# Side-chain substitutions in a minibinder against a DUF3237 family protein

An exposed surface of β-strands poses a mixed chemical problem: small and nonpolar residues lie beside charged side chains and backbone groups, and a binder must compensate for the water it displaces from them. The target here, a DUF3237 family protein from Pseudomonadota, presents such a site, built mainly from strands and their adjoining loops.

Target sequence: MMFPTLDDDSARFGLRLALRLAVTLGPDEEMGACAGGLRRNYPITGGCFVGRNIRGAVIGSGADISVLRPDGICEVDALYRIRAEDGTIIVVHNHGLYDAPEFGPRGRDYLVTRPAFIAPTGQHDWLNRSLFIGTVDDIEGGVLVSCYEVHRSQAA

Starting binder, 90 residues: MKKLIEAHLKVFEEMLNVGSDIDYKVDSDIDQKGDDITIKATIYDADDPSDNESFIMKFNLKTKEASLDKDLKDVTYFFGILKNVLNNFN

A model of the two together, with the target as the first chain:
Amino acid sequence: MMFPTLDDDSARFGLRLALRLAVTLGPDEEMGACAGGLRRNYPITGGCFVGRNIRGAVIGSGADISVLRPDGICEVDALYRIRAEDGTIIVVHNHGLYDAPEFGPRGRDYLVTRPAFIAPTGQHDWLNRSLFIGTVDDIEGGVLVSCYEVHRSQAA
Amino acid sequence: MKKLIEAHLKVFEEMLNVGSDIDYKVDSDIDQKGDDITIKATIYDADDPSDNESFIMKFNLKTKEASLDKDLKDVTYFFGILKNVLNNFN
């Protein structure tokens, strides 16, 4: 019996930087063991952001509500708001999977998110019309979040 | 604290480039002595570095006092954001 070969056609997708956020975190809130795993929260206290035809501040309210699951994967789940310079408020929901060598015997370096946005109808609502992939880079006192719009490559 | 500020300055550099035909760069020197932070920065045109603007921001983490030595719209806007970030940092 011959199984089909999986051809890698990932070039059908491309990524384009859409938003970058410097997000400041407050002291973590260790909850400890819960039904779904070990929980820890990170309050969001402020920051700034920039994107395509948009810039502004991170509103200092919200948190990353995280869990280290029994299988050794951490789920990050940040929910917060940003305010554009024009006054527009946008909700950011950044959910992702985070792994590290210290999280368990199968741990490896991995942190990828899927940020999603709720922007009001208007000049910023393009944020509601695409899927995004994100990276989170640890910095002193916070994180640097980069959001990339996923698009289909044009059939030449 | 220095890396926190550097990350914010990187975002600020990108803010300057939104809708701009000029490729702006920001160089900075961040000094912290106890609770006192001094940020000396220069915004310049990457294609003509002699076309530049410099500014100094000062913050005290204990008293929450802050100052900016220039009244440049984009710098003043960023200063307000950074002041809030530093005032809420634990």

All structures are generated by a model, and the effects on binding are predicted from them, not measured. Each round applies one or more substitutions to the best design so far, called the reference. Substituted positions always belong to the binder.

Round 1. The substitution is M to S at position 1, a loop residue whose backbone hydrogen-bonds to target E140. With the reference as the baseline, it lowers predicted affinity and is discarded. S1 only grazes E140, and binder A7 leaves target I139, although binder V11 gains contact with target A22 and binder N88 hydrogen-bonds to the backbone of target T45. The losses near the binder's N-terminus may outweigh these gains.

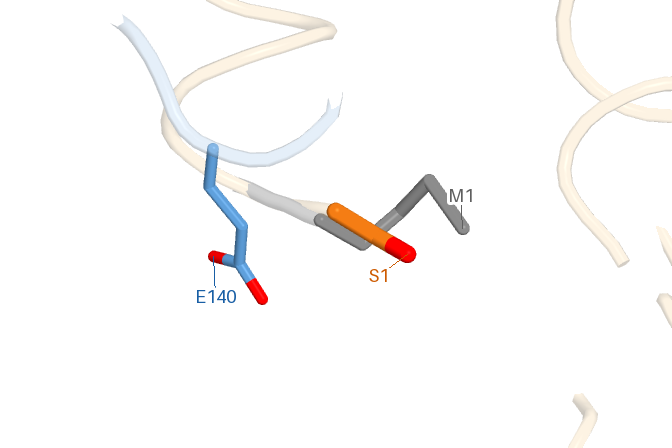
M to S at position 1 beside target E140, with the old side chain gray, the new one orange and the target residue blue. Dashes in these pictures mark polar contacts in a single prediction; some don't hold up in repeat predictions, and the text doesn't count them.

Round 2. D to T at position 29, in strand 1, accompanies F to L at position 89, in a loop. D29 has no persistent target contact, and F89 rests against target G141. Predicted affinity increases, and both substitutions are carried forward. T29 remains uninvolved, L89 brushes target T24, and binder K10 now lies near the like-charged target R20. These contacts do not explain the gain, and neither substitution can be credited alone.

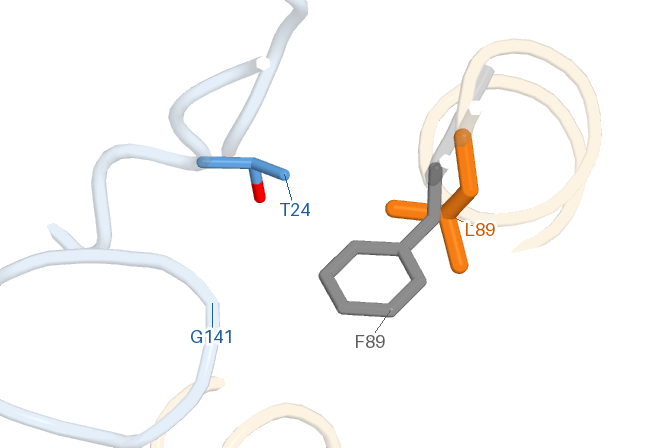
F to L at position 89, with target T24 and G141.

Round 3. V to Q at position 18 changes a loop residue that lies against target N53. The variant is expected to keep about the affinity of the reference, which stays unchanged. Q18 still contacts N53 and hydrogen-bonds to the backbone of target G51 and I54. The new bonds may only repay the cost of removing water from the amide.

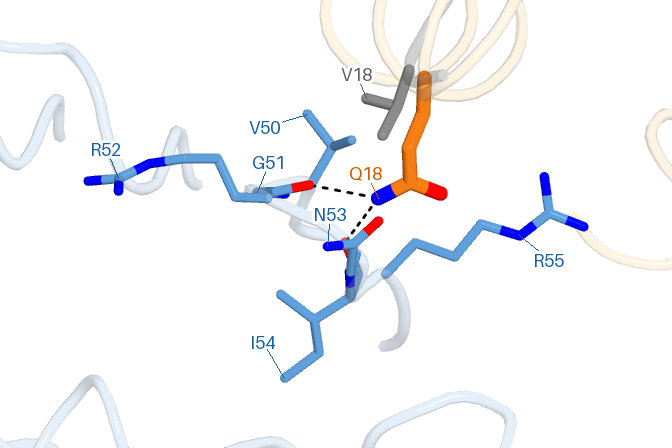
V to Q at position 18, with target V50 through R55.

Round 4. Helix 1 receives A to L at position 7 and E to I at position 14. A7 contacts target I139, while E14 lies against target R20 and V50 and forms a salt bridge with R20. The predicted result is a large loss of binding, and the pair is dropped. The model cannot place the variant reliably. Removal of the salt bridge and crowding by the larger leucine are both plausible causes.

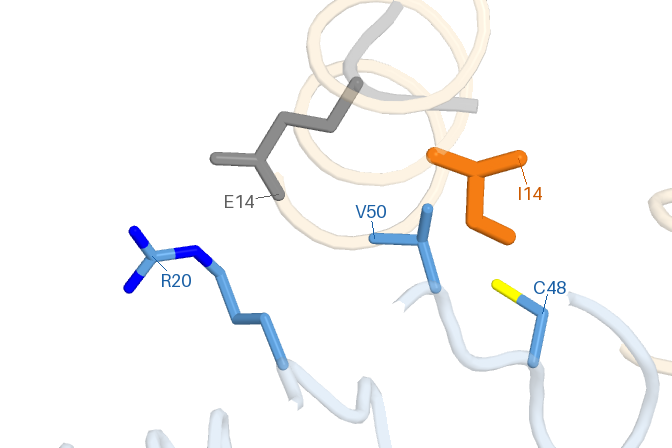
E to I at position 14, laid onto the earlier design's pose, with target R20, C48 and V50.

Round 5. K to F at position 10 replaces a helix 1 lysine that touches target R20, placing positive charges close together. Predicted affinity is improved, and the variant becomes the reference. F10 lies against both R20 and target L144. The ring probably relieves the repulsion while offering a flat, nonpolar surface suited to both the arginine and the leucine.

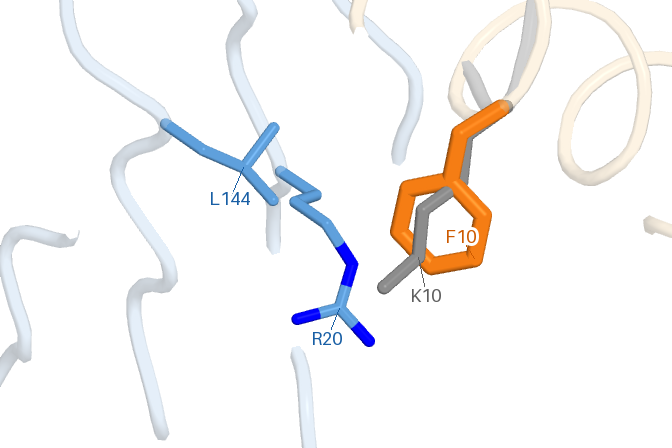
K to F at position 10, with target R20 and L144.

Round 6. H to F at position 8 alters the helix 1 residue covering target A22, G47 and C48. The substitution keeps predicted affinity near baseline, so H8 stays. F8 preserves those contacts and reaches target T24, while binder L4 meets target E140 and binder A7 meets target I139. Either flat ring appears adequate over these small residues, and the added contacts bring no clear benefit.

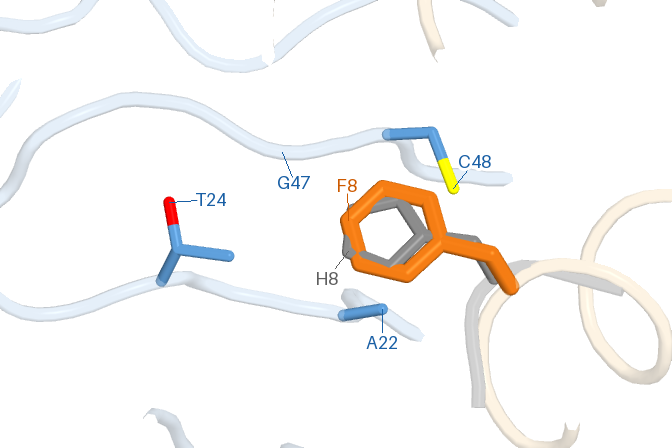
H to F at position 8, with target A22, T24, G47 and C48.

Round 7. L to R at position 89 replaces the loop leucine that lightly touches target T24. Predicted affinity decreases sharply, and L89 is kept. No dependable bound arrangement emerges. Since phenylalanine and leucine are both accommodated, a long, charged side chain may be poorly suited here, although the leucine's marginal contact does not account for so large an effect.

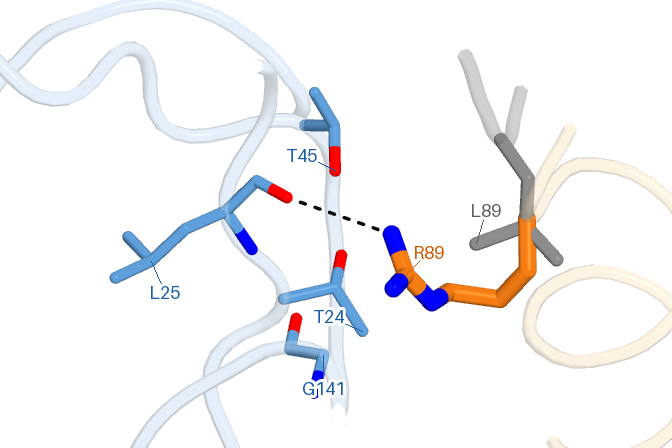
L to R at position 89, with target T24, L25, T45 and G141.

Round 8. M to A at position 1 is combined with M to V at position 15. M1 now only grazes target E140, whereas M15, in helix 1, rests on target V50 and R55. The variant is expected to lose much of its affinity and is not kept. Its position on the target is uncertain. Valine may lack methionine's reach and is less favorable in a helix, but the change at position 1 could also contribute.

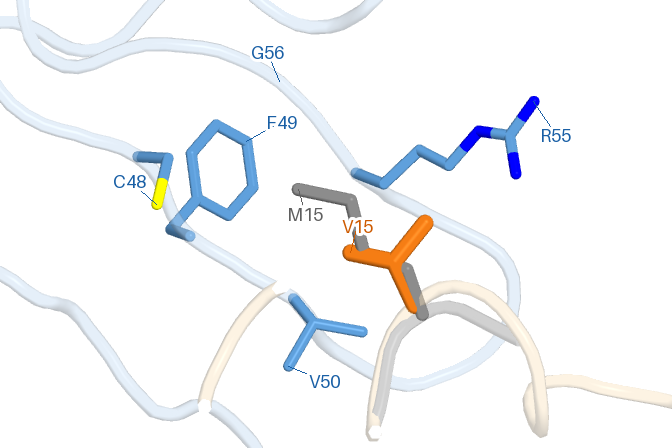
M to V at position 15, with target C48, F49, V50, R55 and G56.

Round 9. F to Y at position 78 adds a hydroxyl to a helix 2 ring in slight contact with target C48. The computed result is a loss of binding relative to the reference, so F78 remains. Y78 touches C48 just as lightly, and binder A7 gains contact with target I139. The contacts leave the loss unexplained; the hydroxyl may be partly buried without a partner.

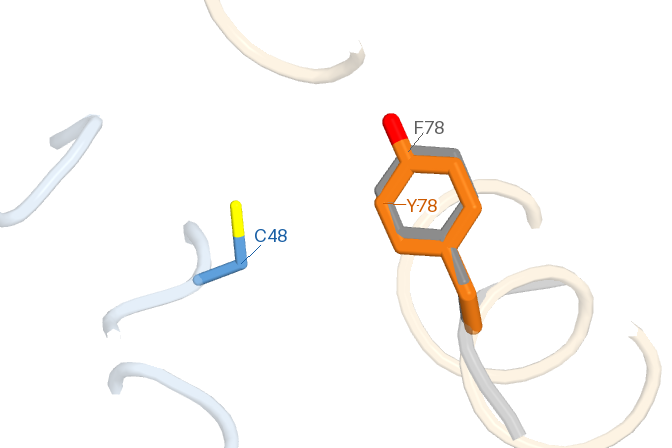
F to Y at position 78, with target C48.

Round 10. Helix 2 receives Y to H at position 77 and I to L at position 81. Y77 contacts target R55, G56 and E85, and I81 contacts target C48, G56 and A57. Predicted affinity is greatly diminished, and neither substitution is retained. H77 keeps only E85, to which it hydrogen-bonds, and L81 keeps only A57. The backbone of binder M15 gains a hydrogen bond to R55. The new polar bonds apparently cannot replace the close fit around G56, though each substitution's share is unknown.

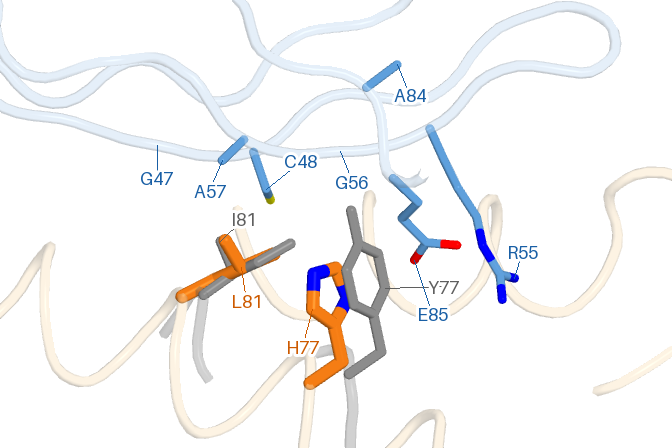
Y to H at position 77 and I to L at position 81, with target residues including C48, R55, G56, A57 and E85.

Round 11. M to K at position 1 is paired with F to D at position 10. M1 brushes target E140, and F10 lies against target R20 and L144. The pair lowers predicted affinity, and the reference stands. The backbones of K1 and binder M15 hydrogen-bond to target E140 and R55, respectively, but D10 has no lasting contact. Binder E14, Y77 and I81 lose their respective packing against target R20, R55 and G56. Loss of the ring is a likely cause, though it is not isolated.

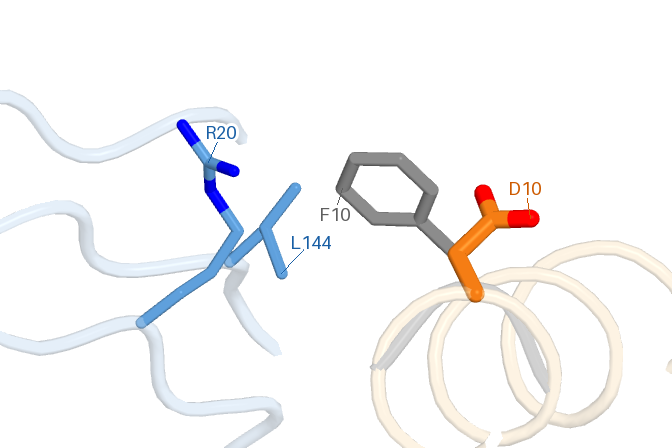
F to D at position 10, with target R20 and L144.

Round 12. V to H at position 85 changes a helix 2 residue seated against target T24 and G47. Modelled affinity decreases steeply, and V85 is kept. The variant has no well-defined placement. Glycine lets a helix approach the target backbone closely, which probably leaves too little room for a larger, polar ring.

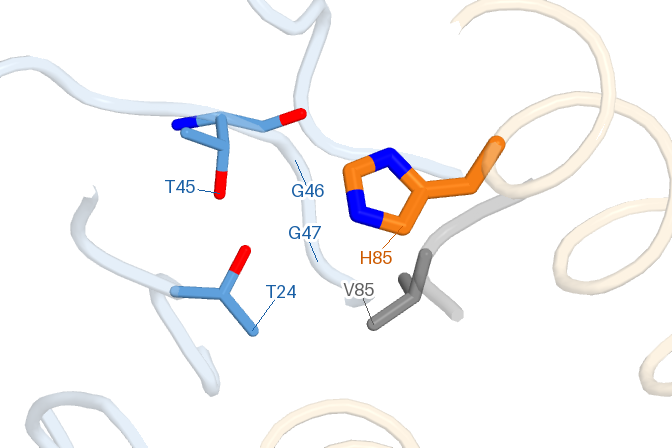
V to H at position 85, with target T24, T45, G46 and G47.

Round 13. H to K at position 8 exchanges the ring over target A22, G47 and C48 for a flexible, positively charged chain. The variant is predicted to lose a great deal of affinity and is set aside. Its contacts cannot be assigned with confidence. Because phenylalanine is tolerated here, the likely problem is the loss of a flat ring or the burial of a charge against uncharged residues.

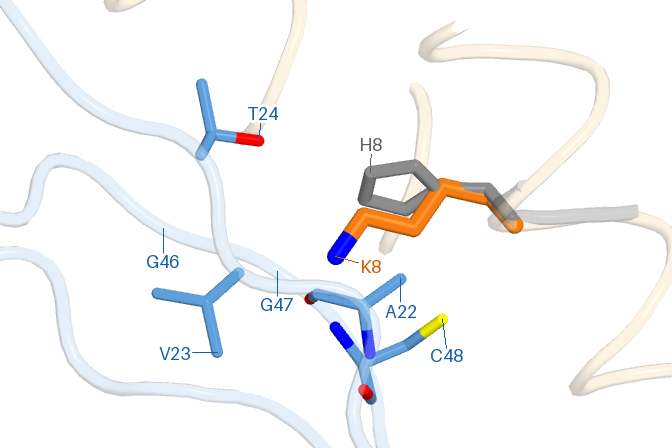
H to K at position 8, laid onto the earlier design's pose, with target residues including A22, T24, G47 and C48.

Round 14. V to D at position 18 replaces a loop valine that now only skims target V50, G51 and N53. The predicted result is a gain in binding, and D18 is carried forward. It hydrogen-bonds to the backbone of N53. Glutamine also forms backbone bonds here without a gain, so hydrogen bonding alone seems insufficient. Aspartate may benefit from its shorter, less flexible side chain, or from its negative charge near target R52 and R55, although no salt bridge is seen.

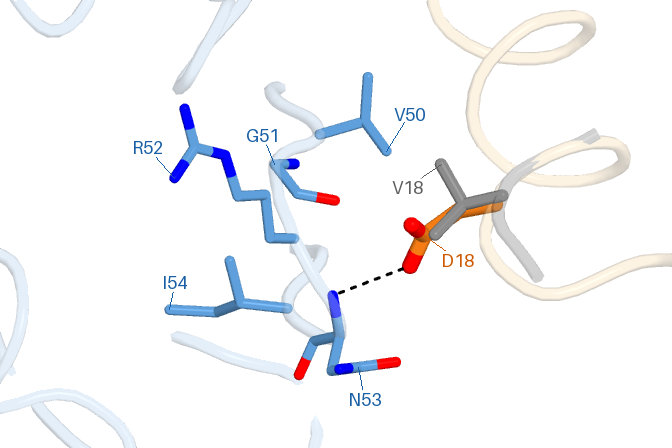
V to D at position 18, with target V50 through I54.

Round 15. V to L at position 85 accompanies N to D at position 88, both in helix 2. V85 sits against target T24 and G47, and N88 grazes target T45. Predicted affinity is diminished, and the pair is dropped. L85 keeps T24 but loses G47, D88 makes no consistent contact, and binder N90 leaves target P27. Leucine may fit the space less well than valine, but the new charge could also be responsible.

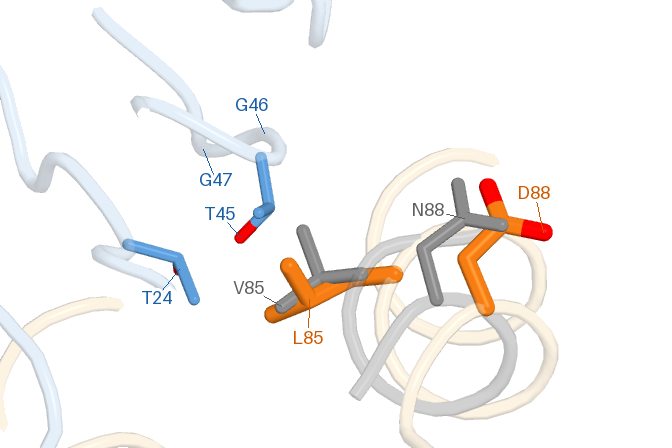
V to L at position 85 and N to D at position 88, with target T24, T45, G46 and G47.

Round 16. M to L at position 15 is combined with Y to K at position 77. M15 contacts target V50 and R55, and Y77 contacts target R55, G56 and E85. The pair greatly lowers predicted affinity, and the reference is retained. The model finds no reliable binding geometry. Changing both residues may disrupt the packing around R55, and lysine may repel that arginine, but the effects cannot be separated.

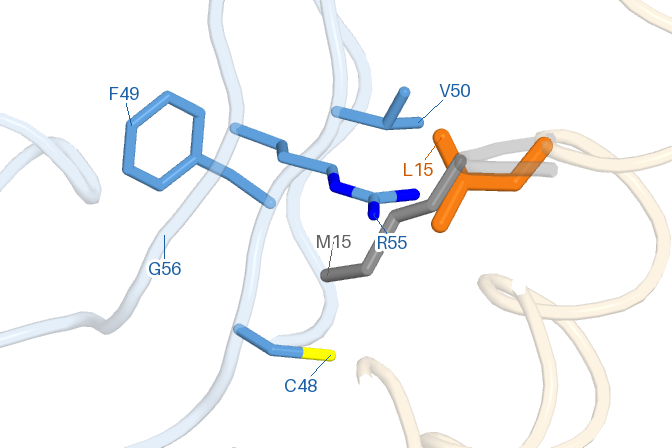
M to L at position 15, with target C48, F49, V50, R55 and G56.

The best design overall comes from round 14. It carries K to F at position 10, V to D at position 18, D to T at position 29 and F to L at position 89. Its predicted binding is far better than that of the starting design, and its interface is modelled with confidence.

Final sequence: MKKLIEAHLFVFEEMLNDGSDIDYKVDSTIDQKGDDITIKATIYDADDPSDNESFIMKFNLKTKEASLDKDLKDVTYFFGILKNVLNNLN

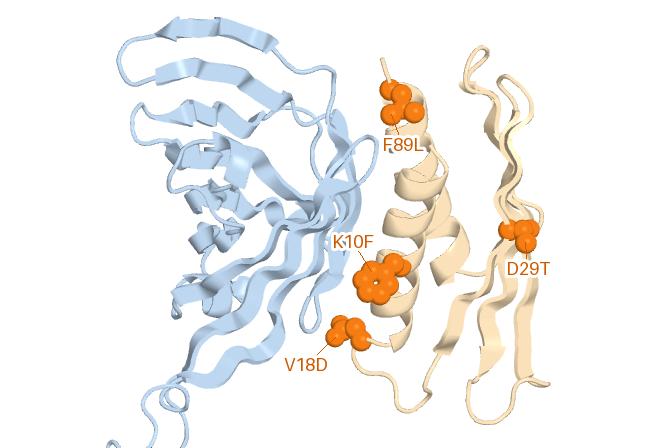
The whole final complex, with the target pale blue, the binder pale orange and the side chains that differ from the start as orange spheres.

The predictions favor two helices that lay closely fitting, uncharged side chains over target G47, C48, V50 and G56. On helix 1, they favor a ring at position 8, either histidine or phenylalanine, and a phenylalanine at position 10 against target R20 and L144. Binder V11, never varied, covers target A22 and C48 through V50, while binder M15 spans target V50 and R55. On helix 2, the favored set is an aromatic Y77 and the branched, nonpolar I81 and V85. The evidence for positions 15, 77 and 81 comes only from paired substitutions.

Around this core, the favored design places acidic side chains with defined partners. Binder E14 and D74 form salt bridges with target R20 and R55, respectively, and binder D18 bonds to the backbone of target N53; of these, only D18 is tested alone. The predictions argue against positive charge at positions 8, 10 and 89, a bulky polar ring at 85, tyrosine at 78 and serine at 1. They also disfavor trading close packing for hydrogen bonds, and added contacts alone do not reliably improve predicted affinity.